# Changes to a minibinder against a DUF2513 domain-containing protein

The target was a DUF2513 domain-containing protein from an unclassified Mesorhizobium.

Target sequence: MFAICASNSLCSLCQLCRLQRVFRIRRLRWLRHIQMKRDPDLIRKLLLRFEKTEEIRLSRPDLATDGYSEEQVRLHLDLLEEKGWLDHHIVQMGMTRFDTGYRPTHDGYDFLDSVRDPQIWEKTKQGARKVGALSLDVLSDIAKGIIKKRIADLSGVEVEF

Starting binder: SPRRRMRMEVVADGLTATATVELVGDGLRSTRPTPNWPAVFAALGEEKRRAYRAAALEILRNL

Co-folded model of the target and the binder:
């Protein structure tokens, strides 16, 4: 870690700034780098935003999410697009870009349907942590498995009306 | 109500500017512009401004 200090008199100020920032920023930056790869909660929150809107498409500024940086949101939107769970439509004319924004695909809605229930979501995350995998395929498979088990259990105990 | 809007990114004189452009009635409204948006959009020239406004209207009407 290289800190750039422009002068000797700034070293005393860097000490004070460093104490306050070390407790809040530098150690949290290191931990945040470890935790920033994939955050399943952010994936779910981004998809849920589309159920709460009357907009046809949402742009990146519309998808800002409390507790996450703009960089985190951008990276997760890229991940969702690469997976084929979000569609991102851009029209290019020369150097000008018209970015109409994001919309979930039917695969994206299928995943959201699996994890909309918070109880199913917590079980899905527990399963993903147990196997040490955070890929979208693993999350989807676990959530679908939980849904299939619930359906089987209800079919075996369904009461006639 | 459904809103028809998008992000528009323009480049002029090596500078990039963006704004949100929304269809309101038969016209366009821009919001959340970068501070340089008015200058960069003006620097496109009248022909490109007209063409890009027409393109924006077409895209937003077909959302």
């Amino acid at each position: 870690m290289f800190a750039i200090c422009a002068s000797n008199s700034l070293c005393s100020l860097c000490q004070l700034c460093r104490l306050q920032r070390v407790f809040r920023i530098r150690r949290l930056r290191w931990l945040r780098h470890i935790q920033m790869k994939r955050d399943p909660d952010l994936i779910r929150k981004l998809l849920l935003r589309f159920e709460k809107t009357e907009e046809i498409r949402l742009s990146r500024p519309d998808l800002a999410t409390d507790g996450y940086s703009e960089e985190q949101v951008r990276l997760h939107l890229d991940l969702l697009e690469e997976k084929g769970w979000l569609d991102h439509h851009i029209v290019q004319m020369g150097m000008t870009r018209f970015d109409t924004g994001y919309r979930p695909t039917h695969d994206g809605y299928d995943f959201l349907d699996s994890v909309r229930d918070p109880q199913i979501w917590e079980k899905t995350k527990q399963g993903a942590r147990k196997v040490g995998a955070l890929s979208l395929d693993v999350l989807s498979d676990i959530a679908k498995g939980i849904i299939k088990k619930r359906i089987a259990d209800l079919s075996g105990v369904e009461v006639e009306f | 109500s459904p809103r028809r809007r998008m992000r528009m990114e323009v480049v002029a004189d090596g500078l990039t500017a963006t704004a949100t452009v929304e269809l309101v009635g038969d016209g366009l409204r821009s919001t959340r512009p970068t501070p340089n948006w008015p200058a960069v959009f003006a620097a496109l020239g009248e022909e490109k401004r007209r063409a890009y406004r027409a393109a924006a209207l077409e895209i937003l009407r077909n959302l």

All structures, and all judgments of whether a change helped or harmed binding, were computed rather than measured.

## M6Q/Y52N

Predicted affinity fell sharply with M6Q/Y52N. In the starting binder, Met6 on the first strand lay against the target's Phe98 and Thr100, while Tyr52 on the second helix covered Met93, Thr96 and Phe98. The candidate had no reliable binding pose, probably because polar amides replaced that largely nonpolar packing.

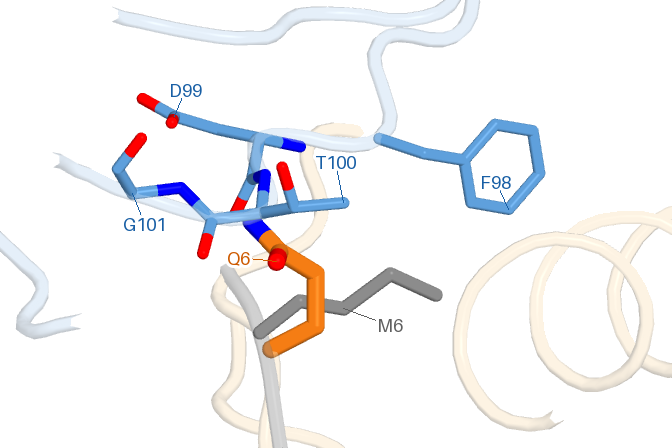
M6Q overlaid on the earlier pose near Phe98 and Thr100, with the old side chain gray, the new one orange and target residues blue. Here and below, any dashes link polar atoms that lie close in one sampled model; only those that persist from model to model count as bonds in the text.

## M6K/R7K

M6K/R7K was expected to reduce affinity greatly, and the binder could not be placed with confidence. Its Arg7 had touched the target's Pro61 and paired backbones with Asp99. Lysine preserved the charge there, so the likelier problem was the new charge at position 6, beside the target's Phe98.

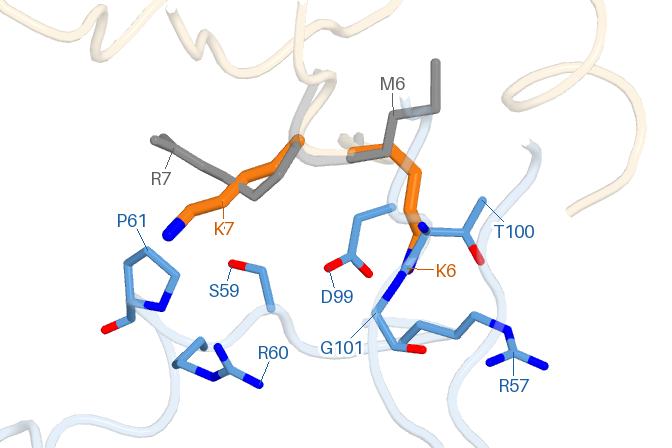
M6K/R7K overlaid on the earlier pose near the target's Pro61, Asp99 and Thr100.

## S1N/P2K

S1N/P2K left predicted affinity about the same. Both original residues, in the binder's opening loop, only grazed the target's Glu54. Asn1 made no lasting contact, while Lys2 hydrogen-bonded to the target's Thr53 backbone and met Glu54 and Ile56. These contacts brought no net benefit, and the starting binder was retained.

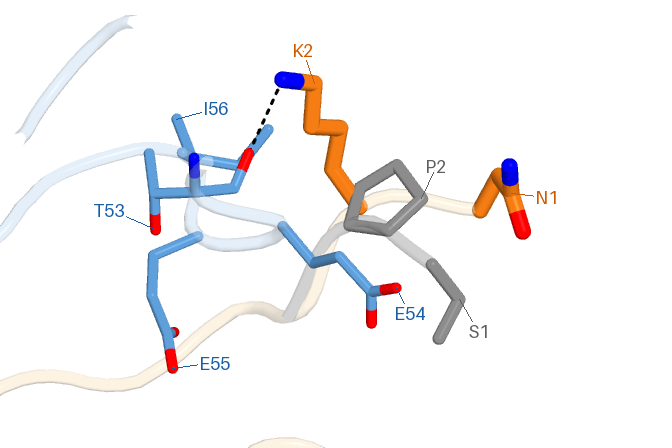
S1N/P2K near the target's Thr53, Glu54 and Ile56, with the old binder overlaid on the new pose.

## S1Q/R7W

The modelled interface improved with S1Q/R7W. Like serine, the binder's Gln1 only brushed the target's Glu54. Trp7 kept the backbone pairing with Asp99 and spread across the target's Arg60, Pro61 and Asp99. A broad ring suits proline and the aliphatic part of arginine, making tryptophan the likelier contributor.

Elsewhere, the binder's Glu9 gained a salt bridge to the target's Arg97, while its Arg5 lost one to Glu55. This became the best design so far.

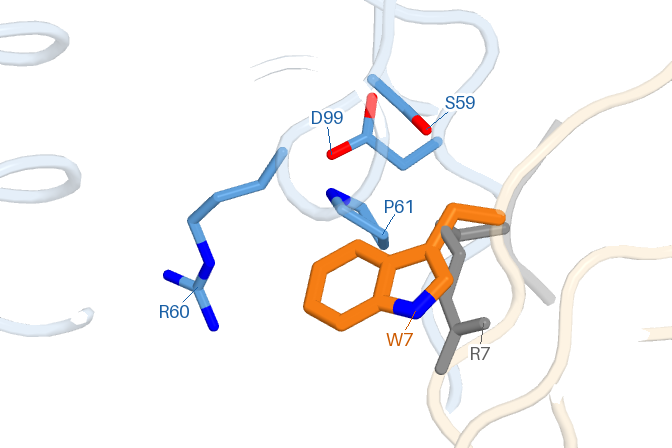
R7W beside the target's Arg60, Pro61 and Asp99.

## P2N/V10N

P2N/V10N was computed to be strongly unfavorable. The binder's Pro2 had rested on the target's Ile56, whereas Asn2 only skimmed Glu55. On the strand, Asn10 hydrogen-bonded to the target's Thr96, which valine had hardly reached, and the pose shifted. Losing proline's packing or valine's strand preference may have outweighed the new bond.

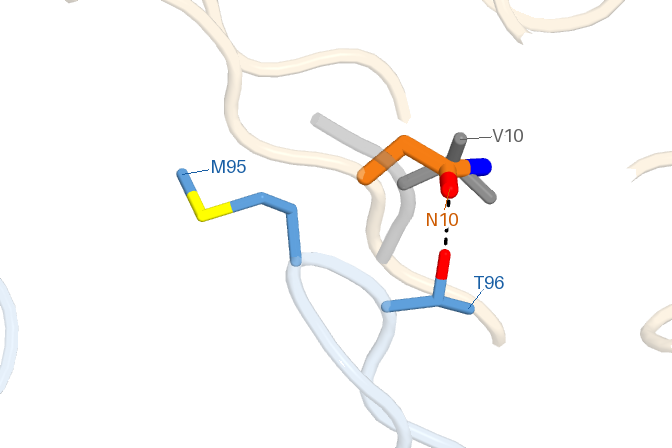
V10N near the target's Met95 and Thr96, with the old binder overlaid on the new pose.

## E9N/L63E

With E9N/L63E, predicted affinity dropped steeply, and no dependable pose emerged. The binder's Glu9 had joined the target's Arg97 through backbone pairing and a salt bridge, and its terminal Leu63 had rested against Thr100. Asparagine is a poor strand former and glutamate a poor substitute for nonpolar packing, so either could have been responsible.

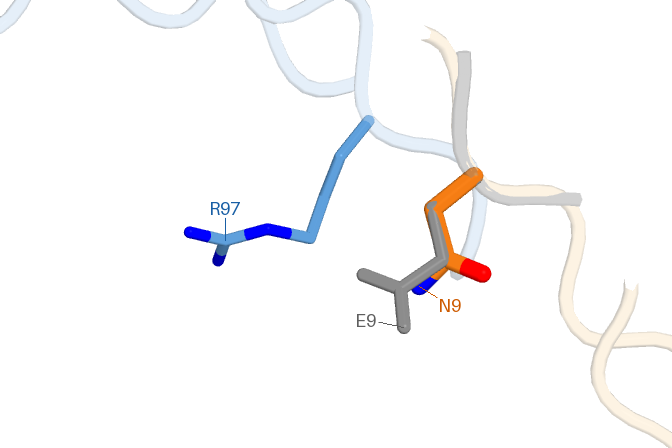
E9N overlaid on the earlier pose beside the target's Arg97.

## R32Y/A55W/L63M

The modelled interface deteriorated badly with R32Y/A55W/L63M. Tyr32 lost the binder loop's faint contact with the target's Pro61, while Met63 still met Thr100. On the second helix, Trp55 touched the target's Met93 and Phe98, as alanine had. Its bulk may have caused the accompanying shift in pose, which took the binder's Trp7 off Arg60 and Pro61.

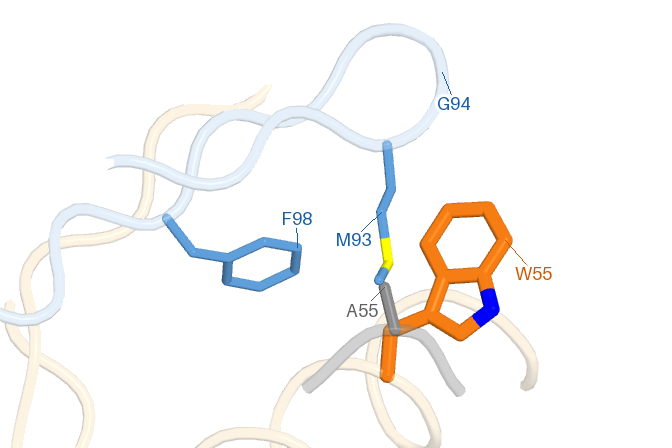
A55W beside the target's Met93 and Phe98.

## R5Y/M6R/A55L

R5Y/M6R/A55L was expected to reduce affinity severely and gave no trustworthy pose. It removed the binder's Arg5, which had formed a salt bridge with the target's Asp62. It also put a charge at position 6 and extra bulk at position 55, both facing the target's Phe98. Any of these could explain the loss.

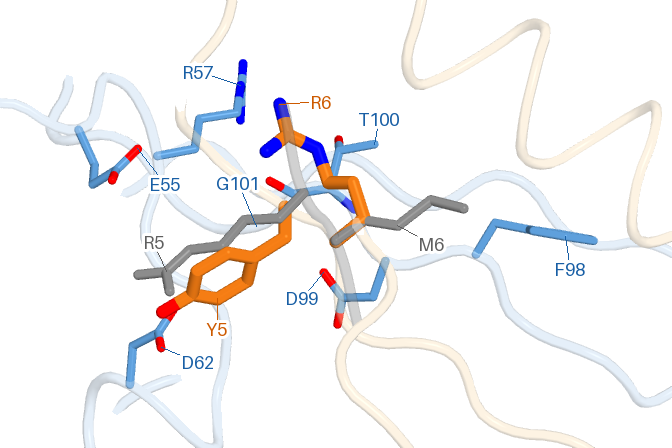
R5Y/M6R overlaid on the earlier pose near the target's Glu55, Asp62, Phe98 and Thr100.

## R5K/M6F

Predicted affinity fell with R5K/M6F. The binder's Lys5 touched the target's Glu55 and gave up arginine's salt bridge to Asp62. Phe6 kept methionine's contacts and added Asp99, but the binder's Ala56 came away from Phe98. The lost ion pair or crowding by the ring may have been the cost.

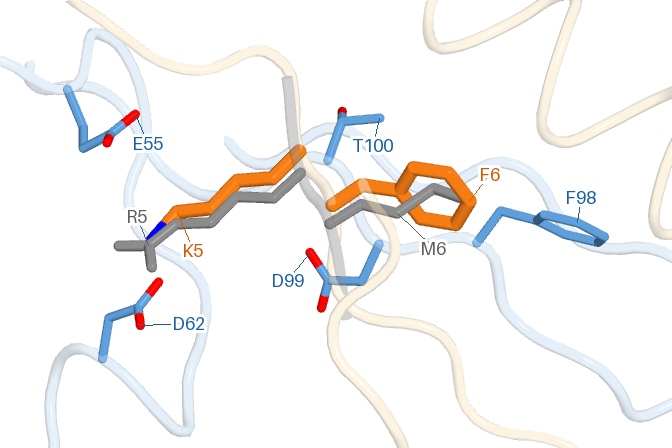
R5K/M6F beside the target's Glu55, Asp62, Phe98 and Thr100.

## V10T/L63D

V10T/L63D was computed to be unfavorable. The binder's Thr10 gained a hydrogen bond to the target's Thr96, but Asp63 only grazed Arg57 and Thr100, where leucine had sat against Thr100. As with V10N, the added bond came without an overall gain, here perhaps because terminal packing was lost.

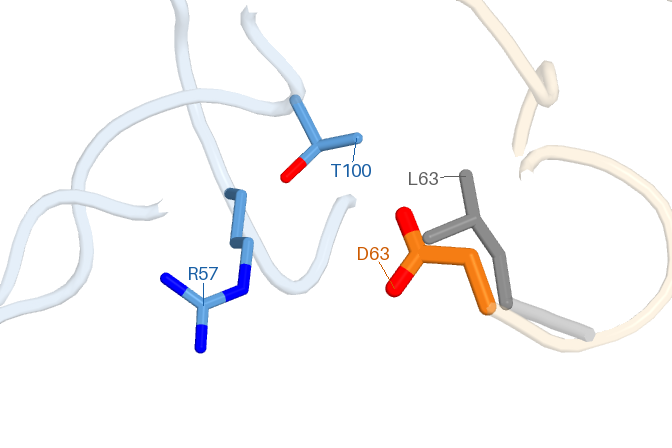
L63D near the target's Arg57 and Thr100.

## R3F/R32H

A large fall in predicted affinity followed R3F/R32H. The binder's Phe3 lay against the target's Glu55 without the backbone hydrogen bond that Arg3 had made, and His32 lost a marginal contact with Pro61. These differences seem small for such a fall, although removing positive charge near the target's Glu55 and Asp62 may have mattered.

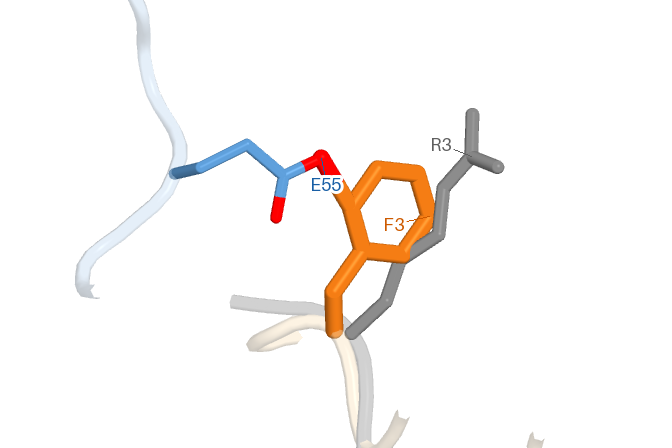
R3F beside the target's Glu55, with the old binder overlaid on the new pose.

## E9Q/V11P

E9Q/V11P was expected to enhance affinity. The binder's Gln9 kept its backbone pairing and packing with the target's Arg97, so the lost salt bridge was evidently dispensable. Pro11 extended valine's contact with Met95 to Thr96 and may have stiffened the strand.

The binder's Tyr52 also moved its hydrogen bond from the Met93 backbone to Thr96, and its Arg32 gained one to the Pro61 backbone. Both changes were carried forward, their separate contributions unknown.

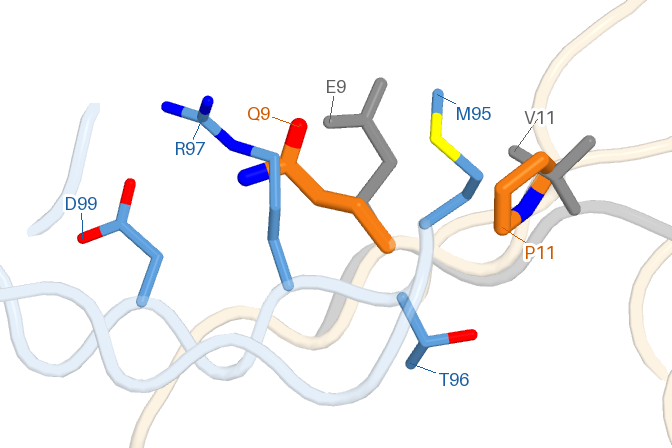
E9Q/V11P beside the target's Met95, Thr96 and Arg97.

## M6L/N36D

M6L/N36D was computed to be roughly neutral. The binder's Leu6 reproduced methionine's contacts with the target's Phe98 and Thr100, as suits a nonpolar residue of similar size. Position 36, on the first helix, stayed clear of the target. The best design so far was unchanged.

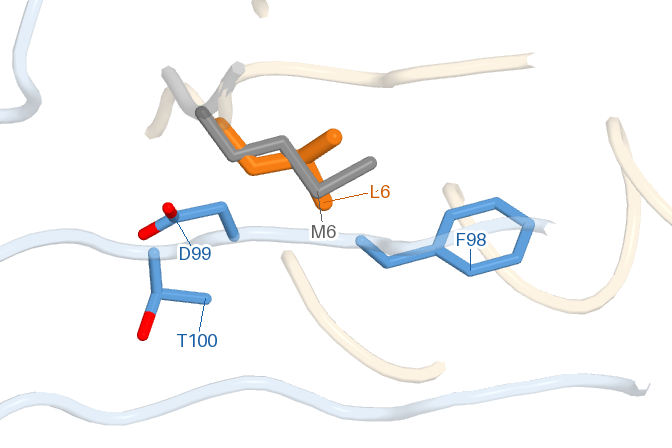
M6L beside the target's Phe98 and Thr100.

## M6L/A56T/L63F

Predicted affinity rose with M6L/A56T/L63F. The binder's Leu6 again met the target's Phe98 and Thr100, Thr56 skimmed Phe98 as alanine had, and Phe63 replaced leucine against Thr100. The binder's Pro2 and Arg3 also settled against Ile56 and Glu55, respectively.

M6L had appeared neutral before, which pointed toward the other changes, perhaps phenylalanine's broader surface, though the contacts did not settle this. The candidate became the best design so far.

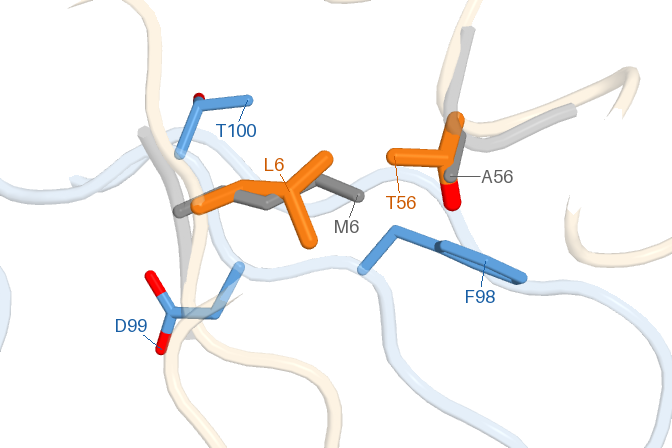
M6L/A56T near the target's Phe98 and Thr100.

## L6V/A55Y

L6V/A55Y made the modelled interface deteriorate markedly. The binder's shorter Val6 touched the target's Phe98 and Asp99 but no longer reached Thr100. Tyr55 added Val91 and Met93 to alanine's contact with Phe98. Every candidate that enlarged position 55 had now fared poorly, suggesting limited room, though each carried other changes.

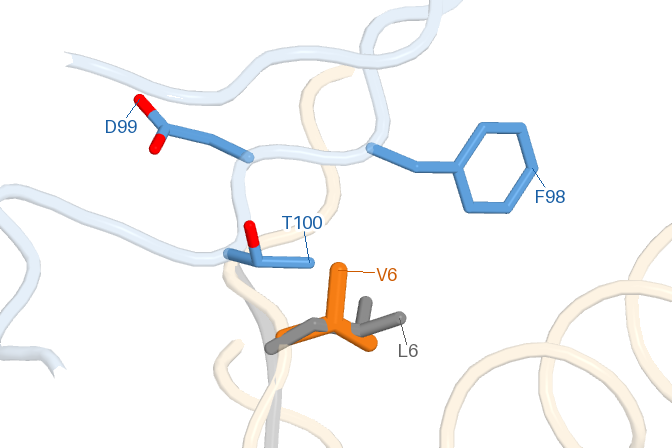
L6V near the target's Phe98, Asp99 and Thr100, with the old binder overlaid on the new pose.

## W7H/Y52S

W7H/Y52S was computed to be highly unfavorable, leaving the pose uncertain. The binder's Trp7 had covered the target's Arg60, Pro61 and Asp99, and its Tyr52 had covered Met93, Thr96 and Phe98. The smaller replacements probably buried too little of these surfaces.

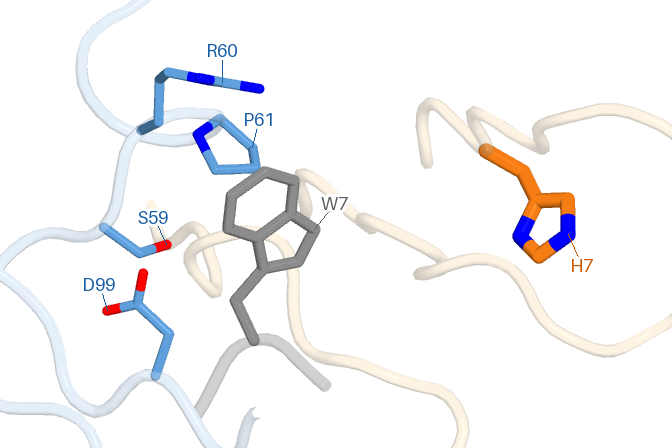
W7H overlaid on the earlier pose near the target's Arg60, Pro61 and Asp99.

## Q1H/L6N

Predicted affinity fell steeply with Q1H/L6N, and no convincing pose was found. The binder's Gln1 had made a backbone hydrogen bond to the target's Glu54, and Leu6 had lain against Phe98 and Thr100. Since position 1 had tolerated other residues, polar asparagine at position 6 was the likelier cause.

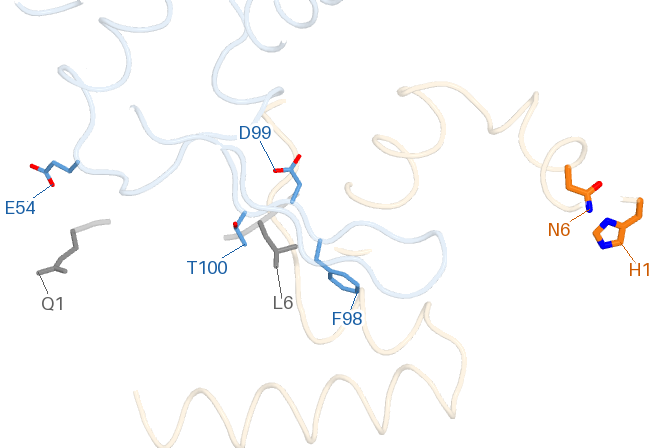
Q1H/L6N overlaid on the earlier pose near the target's Glu54, Phe98 and Thr100.

## The final design and what the target favors

The best design overall carried S1Q/M6L/R7W/E9Q/V11P/A56T/L63F. Its predicted affinity was far above that of the starting binder, and its interface was modelled with confidence.

Final binder: QPRRRLWMQVPADGLTATATVELVGDGLRSTRPTPNWPAVFAALGEEKRRAYRAATLEILRNF

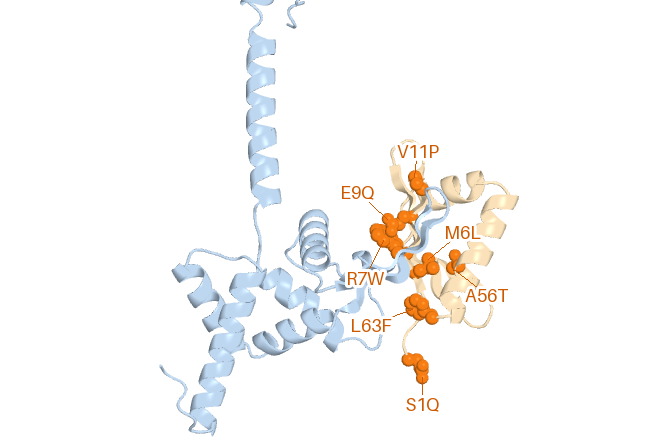
The whole final complex, with the target pale blue, the binder pale orange and side chains that differ from the start as orange spheres.

The predictions favored a binder strand paired through positions 7 and 9 with the backbone of the target's Asp99 and Arg97. Around the target's Phe98, they favored nonpolar packing from the binder's Met8, Ile59 and leucine or methionine at position 6, with a large aromatic at 52 and a small residue at 55. Tryptophan at binder position 7 suited the target's Arg60 and Pro61, proline at 11 suited Met95, and leucine or phenylalanine at 63 suited Thr100. Binder arginines 3, 5 and 32 complemented the target's Glu55 and Asp62, while position 9 needed no charge.

Because changes always came in groups, these preferences remain inferences. The predictions argued against polar or charged residues at binder position 6, bulk at 55, smaller side chains at 7 and 52, acids at 63, and giving up the arginines facing the target's acidic residues.